Changing a minibinder against a cork oak chitinase

The target is a class V chitinase from Quercus suber, possibly one domain of it: MENNLDWITVMAFDIGAPTWKPNLTEAPAALYNPFSEVSGDSEISSWIRAGFPARKIVFGLPYYGYAWKLKDANNHGFLAPANGADITADGALGYTHIRNRIIGQGGAITAFNYTFASDYCYNGTTWVGYDDVKSILAKILYAKGKGLLGYFTWRVGLDDNWTLSKTV

The starting binder has 69 residues: QHVSIPIPVMDKDPKKAVEKAKKQLEEGLEEHKDEISEETAKKVKELFDKHFVKILKRNPRLRVQLHFR

Here is the predicted structure of the unmutated complex.
Amino acid sequence: MENNLDWITVMAFDIGAPTWKPNLTEAPAALYNPFSEVSGDSEISSWIRAGFPARKIVFGLPYYGYAWKLKDANNHGFLAPANGADITADGALGYTHIRNRIIGQGGAITAFNYTFASDYCYNGTTWVGYDDVKSILAKILYAKGKGLLGYFTWRVGLDDNWTLSKTV
Amino acid sequence: QHVSIPIPVMDKDPKKAVEKAKKQLEEGLEEHKDEISEETAKKVKELFDKHFVKILKRNPRLRVQLHFR
Repeated sequence: MENNLDWITVMAFDIGAPTWKPNLTEAPAALYNPFSEVSGDSEISSWIRAGFPARKIVFGLPYYGYAWKLKDANNHGFLAPANGADITADGALGYTHIRNRIIGQGGAITAFNYTFASDYCYNGTTWVGYDDVKSILAKILYAKGKGLLGYFTWRVGLDDNWTLSKTV
Repeated sequence: QHVSIPIPVMDKDPKKAVEKAKKQLEEGLEEHKDEISEETAKKVKELFDKHFVKILKRNPRLRVQLHFR
């Protein structure tokens, strides 16, 4: 008879973006961030600390990233000086675009930062923070360790139609 | 059968984040009033007051989506 709240999806992405911080590269969906109070871990932990059941939390994983234009092509890590968004007006790029056009056809170099548990890629002055195999695996293992319900991937431009993935 | 209500709050000011989240919740519950019972809507509003407000004051960029069966 009664519809109840079954679970929540915590959308711990778009935390960093060129629209938020145009002058420094960031991990847009950092699992951890020792330089900020907002990260995937801080968002999930806030719900659990408030007493919300971990088994009713789904960890939202982004299927997209953000591009910054670097000030210096040779300074291409996280927190590197930048001059706003690259490629698109707000820098947003779908995962398939990043993998096939930026990395595959474009030849961007991929890398992973262990402090933020976050993937990025770069070519010349184009720098892209996004989620890929290593960061997604880190978040899946995080979800299992916290006893979360599961994880769910978000695509750019999708509002409400997704497939729920449970942690096995 | 599956109903979801997004709470896409994006604000640096904790007071504005709480106000926006409350408005978005109320609009979503009204939009789905034929699918979500008054009793369930009352429980979700209590969840908001008990948990969301405290969390949003600490993390005003919090975004969640509520799922109902």

At the site, the binder's second strand pairs with the target's backbone from D6 to M11, while its second helix lies against the target helix bearing S46, W47 and A50. The structures and binding effects described here are plausible, but they are computed and have not been measured. Each trial alters the incumbent, the best design so far, and is judged against it. All changes are to the binder, and target residues are identified as such.

Trial 1 is V64Y+Q65F, in the pairing strand. V64 rests on target V10 and W47, while Q65 bonds through its backbone to target T9 and touches M11. Predicted engagement of the target is about unchanged, so the starting design stays. Y64 keeps valine's partners, and F65 keeps the backbone bond while reaching target W154 and W162. I55 loses target S46 and A50, which may offset the gain.

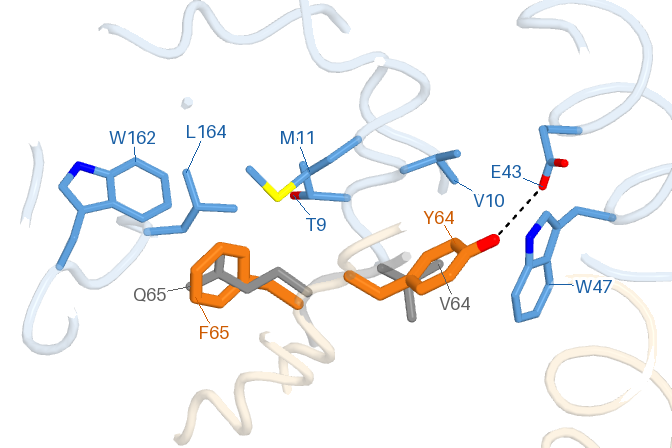
V64Y+Q65F beside target T9, V10, M11, W47 and W162, with old side chains gray, new ones orange and target residues blue. The close-ups each come from a single predicted structure, whose polar contacts are dashed; the text counts only contacts that most of the models share.

Trial 2 is H51D+F68K. H51 hydrogen-bonds to the backbone of target A50, and F68 lies on target L5. Carrying these changes, the binder is predicted to bind worse than the incumbent. Its placement is uncertain, but charged groups are plausibly poor neighbors for these largely nonpolar spots.

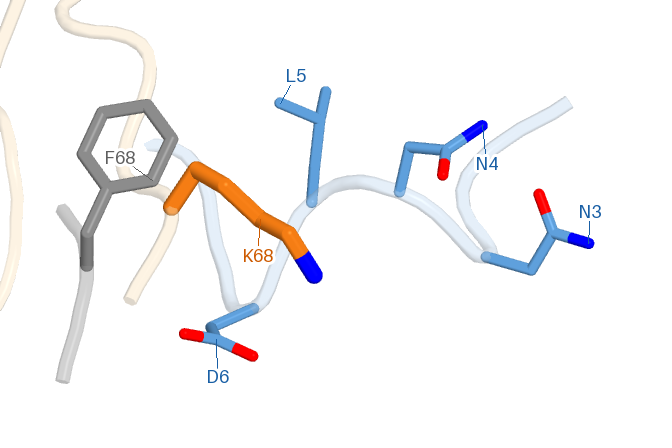
F68K near target N4, L5 and D6.

Trial 3 is K12M+I55W+Q65L. K12 touches target W20, I55 sits on target S46, W47 and A50, and Q65 pairs with target T9. The model says the interface weakens. No reliable pose emerges; tryptophan may crowd the target helix, though any of the changes could be responsible.

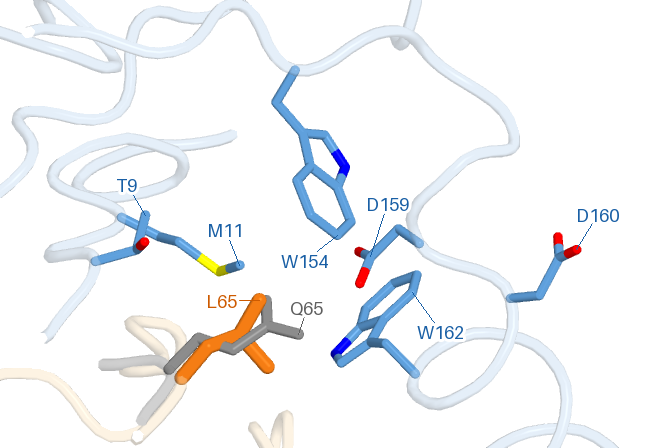
Q65L near target T9, M11, W154 and W162.

Trial 4 is R61I+R63L. R61 bonds to the backbone of target I15 and touches W20. R63 pairs with target M11, contacts F13 and forms a salt bridge with D14. Versus the incumbent, the variant is expected to bind worse. Its position is unresolved, but neither new side chain can hydrogen-bond, which may matter beside this target loop's exposed backbone.

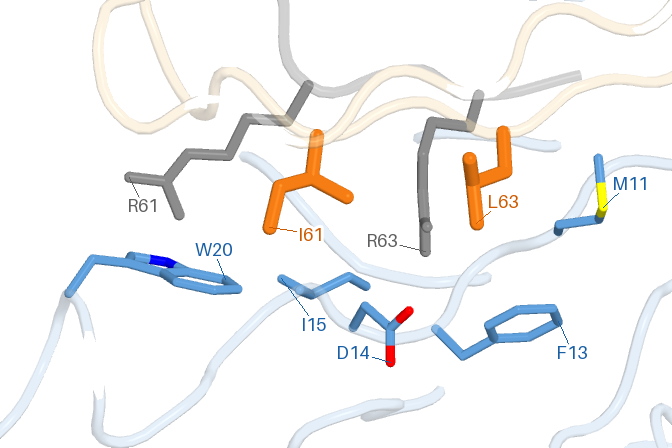
R61I+R63L beside target M11, F13, D14, I15 and W20.

Trial 5 is M10R+E35G+F52Q. M10 leans on target W20, E35 makes a backbone hydrogen bond to target N3, and binder F52 meets target W47. The combination weakens predicted binding and leaves the pose in doubt. Glycine may loosen the first helix, and glutamine offers the tryptophan less nonpolar surface.

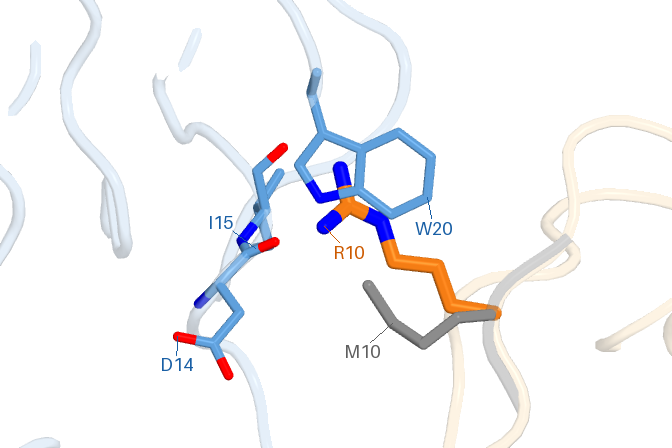
M10R, laid onto the earlier design's pose, near target D14, I15 and W20.

Trial 6 is N59L+R63N. N59, in the loop before the pairing strand, hydrogen-bonds to target S46, and R63 holds target M11, F13 and D14. Modelled engagement intensifies, and this variant becomes the incumbent. L59 settles against target E43, probably on the nonpolar stem of that side chain. N63 gives up the salt bridge but keeps the pairing with target M11. Nearby, P60 reaches target V38, and R61 trades target I15 and W20 for the M11 backbone. The loop may seat better as a whole, though neither change can be credited alone.

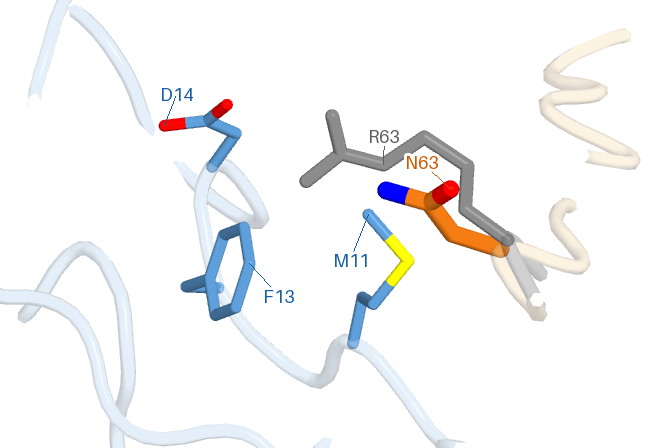
R63N beside target M11, F13 and D14.

Trial 7 is Q1M+F52Y+F68L. Q1 has no lasting contact, binder F52 touches target W47, and F68 touches target L5. With these changes, the binder is expected to bind worse than the incumbent. The new residues keep the same partners, with position 1 still free, so the contacts do not explain the loss.

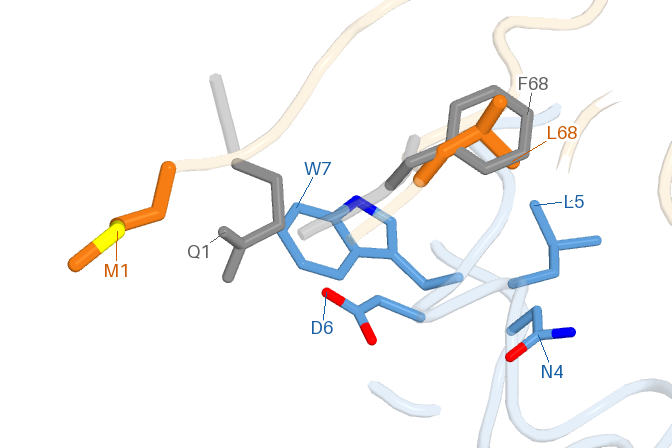
Q1M+F68L near target N4, L5, D6 and W7.

Trial 8 is Q1W+I55H+L59N. Q1 is free, I55 rests on target S46 and W47, and L59 on target E43. The model indicates a weaker interface. W1 finds target M1, and H55 adds target E43 and a hydrogen bond to S46, but N59 only grazes its surroundings and R61 loses a bond to the backbone of target D14. The new polar contact may not repay the lost leucine packing.

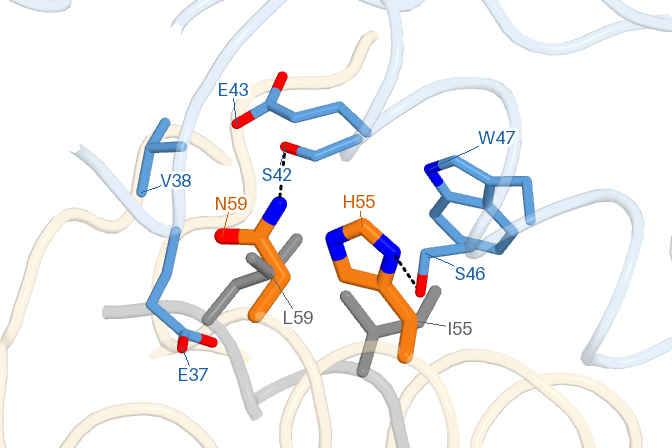
I55H+L59N beside target V38, S42, E43, S46 and W47.

Trial 9 is V64F+R69K. V64 lies on target V10 and W47, and the terminal R69 forms a salt bridge with target D6. Against the incumbent, predicted binding is far worse, with no dependable pose. Tyrosine was tolerated at 64 alongside Q65F, so bulk alone is an unconvincing explanation. Lysine may replace arginine poorly despite its matching charge.

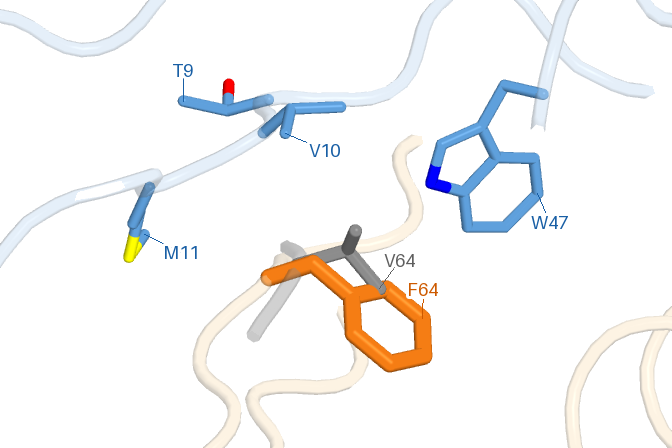
V64F near target T9, V10, M11 and W47.

Trial 10 is H51M+F52S+P60I. H51 touches target W47 and G51 and bonds to the A50 backbone, binder F52 touches target W47, and P60 touches target V38. These changes weaken computed binding. M51 keeps only target W47, S52 makes no stable contact, I60 merely brushes target V38, and L59 leaves target E43. Thinner coverage of the target helix is a likely cause.

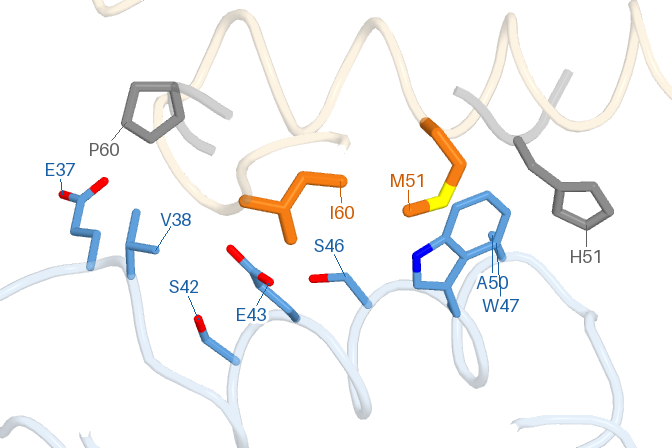
H51M+P60I beside target V38, E43, W47 and A50.

Trial 11 is L47E+L59F+F68W. L47 touches target M1, L59 target E43, and F68 target L5. Predicted engagement wanes. F59 spreads over target V38, S42 and E43, and W68 adds a bond to the backbone of target N4. However, E47 puts a charge against target L5, and H51 loses target W47, which may outweigh those additions.

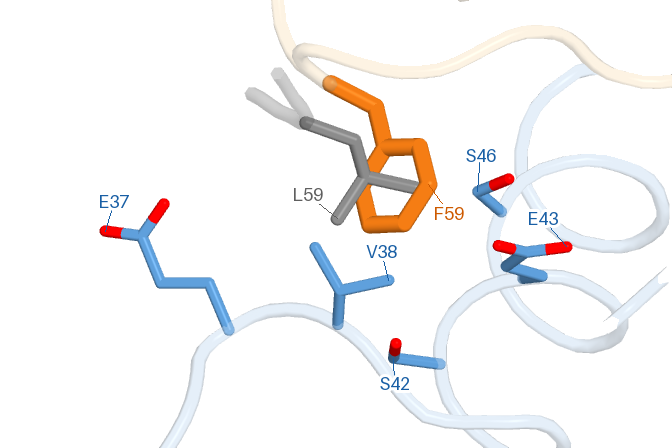
L59F beside target V38, S42 and E43.

Trial 12 is L66K+R69V. L66 lightly touches target L5, W7 and I8, while R69 pairs its charge with target D6. Carrying both, the binder is predicted to bind far worse and cannot be placed reliably. Lysine brings charge to a hydrophobic stretch, and valine cannot form the salt bridge. Both replacements of R69 accompany large losses, though neither is tested alone.

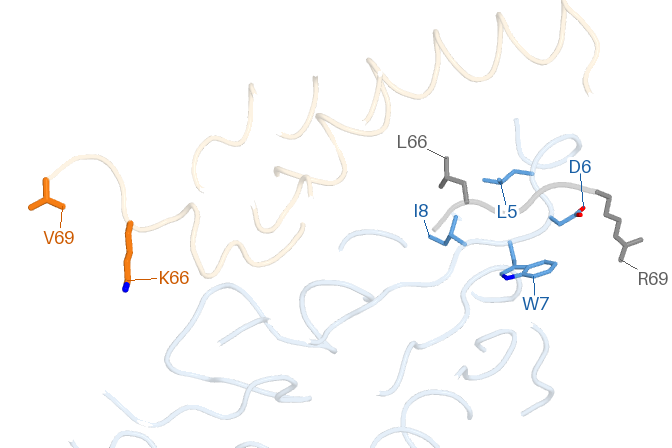
L66K+R69V, laid onto the earlier design's pose, near target L5, D6, W7 and I8.

Trial 13 is L47I+L59G. L47, in the second helix, meets target M1, and L59 meets target E43. In the model, the interface weakens and the pose is uncertain. Glycine removes the packing side chain at 59, and isoleucine's branch near the backbone generally suits a helix less well than leucine.

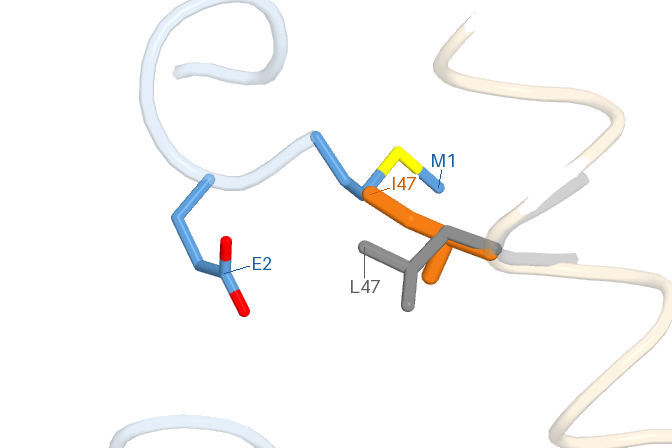
L47I, laid onto the earlier design's pose, near target M1 and E2.

Trial 14 is P8Q+F68L. P8, in the first strand, has no persistent target contact, and F68 rests on target L5. Versus the incumbent, the variant is predicted to bind far better, and it takes over. Q8 just brushes target M11, and L68 just brushes target L5. Elsewhere, F48 now nestles against target I8, W47 and F52, while binder F52 leaves target W47 and H51 loses its bond to target A50. Replacing proline restores a backbone NH and may let the binder settle differently. F68L also appeared in a losing variant, which points toward P8Q without isolating it.

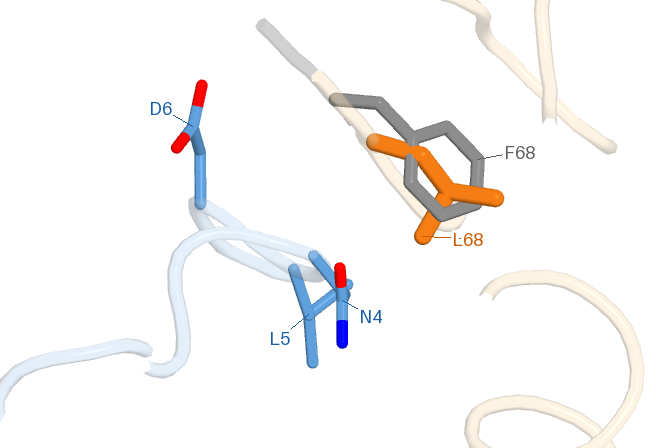
F68L near target N4, L5 and D6.

Trial 15 is V44L+F48M, both in the second helix. V44 has no regular contact, and F48 sits on target I8, W47 and F52. The pair has little effect on predicted binding, and the incumbent stays. M48 retains only target W47, but L44 reaches target L5 and H67 reaches target W162. Hydrophobic packing gained in one place may compensate for that lost in another.

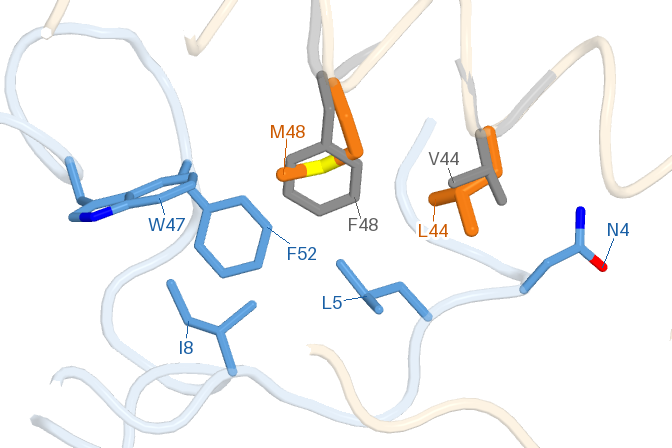
V44L+F48M beside target L5, I8, W47 and F52.

Trial 16 is M10R+H51Y+L68F. M10 now has no sustained contact, H51 touches target W47, A50 and F52 and bonds to the latter's backbone, and L68 grazes target L5. Computed engagement intensifies, making this the incumbent. Y51 loses the hydrogen bond but covers target W47, A50, G51 and F52. R10 only skims target W20, and F68 skims target L5 and D6. The broader ring at the end of the target helix is a plausible source of the gain, although the changes are not separated.

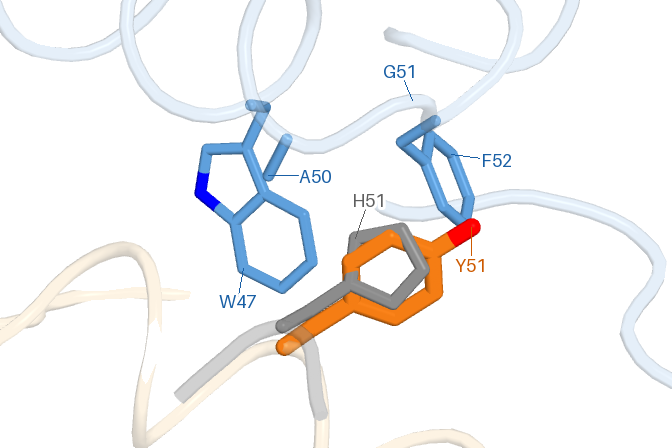
H51Y beside target W47, A50, G51 and F52.

Trial 17 is P60Y+R61E+N63K. P60 touches target E37 and V38. R61 bonds to the backbone of target M11, F13 and D14 and forms a salt bridge with E43, while N63 bonds to target M11. So changed, the binder is expected to bind far worse. K63 gains a salt bridge to target D14, but Y60 and E61 keep only target V38, and F48 loses its target contacts. Glutamate cannot donate arginine's hydrogen bonds and probably repels the acidic neighborhood.

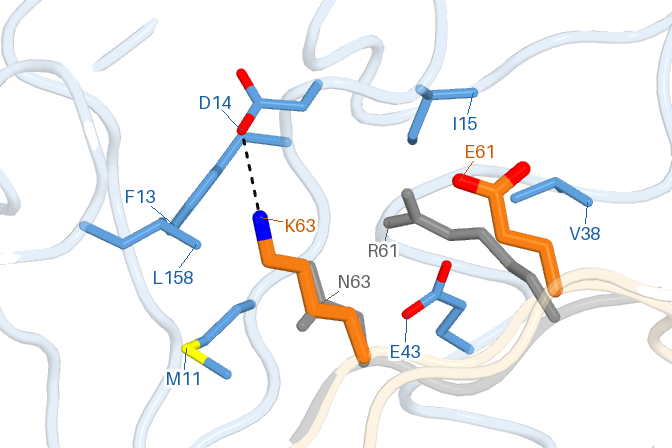
R61E+N63K beside target M11, F13, D14, V38 and E43.

Trial 18 is P60H+L62Y+Q65M. P60 sits on target E37 and V38, L62 on target W47, and Q65 pairs with target T9 and touches W154. The model says the interface weakens greatly. H60 has no stable contact, Y62 only grazes target E43 and W47, and M65 keeps its backbone bond but loses target W154. F48 again disengages, suggesting that disturbing this loop and strand can unseat the helix too.

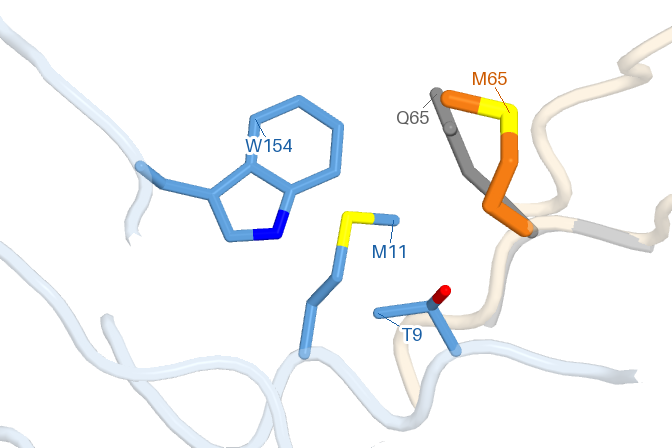
Q65M near target T9, M11 and W154.

The best design comes from trial 16 and carries P8Q+M10R+H51Y+N59L+R63N, with phenylalanine restored at 68. It is predicted to bind far better than the start, through a confidently modelled interface: QHVSIPIQVRDKDPKKAVEKAKKQLEEGLEEHKDEISEETAKKVKELFDKYFVKILKRLPRLNVQLHFR

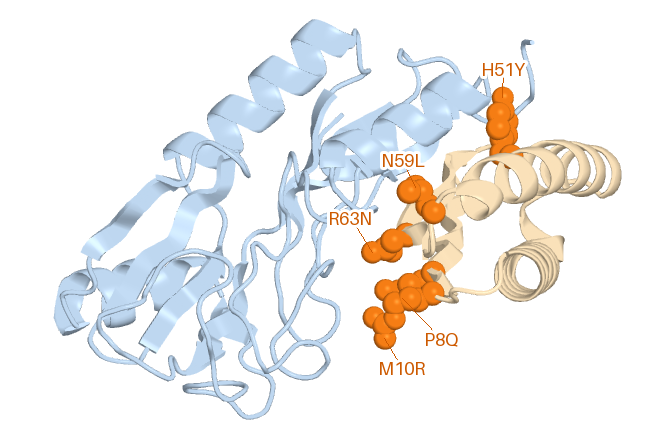
The final complex, with the target pale blue, the binder pale orange and side chains that differ from the start as orange spheres.

For this target, the predictions favor a strand that pairs through binder positions 63, 65 and 67 with target M11, T9 and W7, together with hydrophobic cover around target W47 and I8. F48, Y51, I55, L62, V64 and L66 provide that cover. The predictions prefer an aromatic ring at 51 and tolerate methionine at 48 alongside V44L. In the connecting loop and just beyond, they favor leucine at 59, proline at 60 against target E37 and V38, and arginine at 61 to reach the target's loop backbone and E43. Position 63 can do without a salt bridge, and glutamine in place of proline at 8 accompanies a large gain.

The predictions discourage charges at 47, 51, 66 and 68, small polar residues at 52, and replacement of P60 or R61. They also counsel keeping R69, although it has no steady contact in the final model. Since every change is tested in company, these preferences are inferences, and added contacts alone do not guarantee better predicted binding.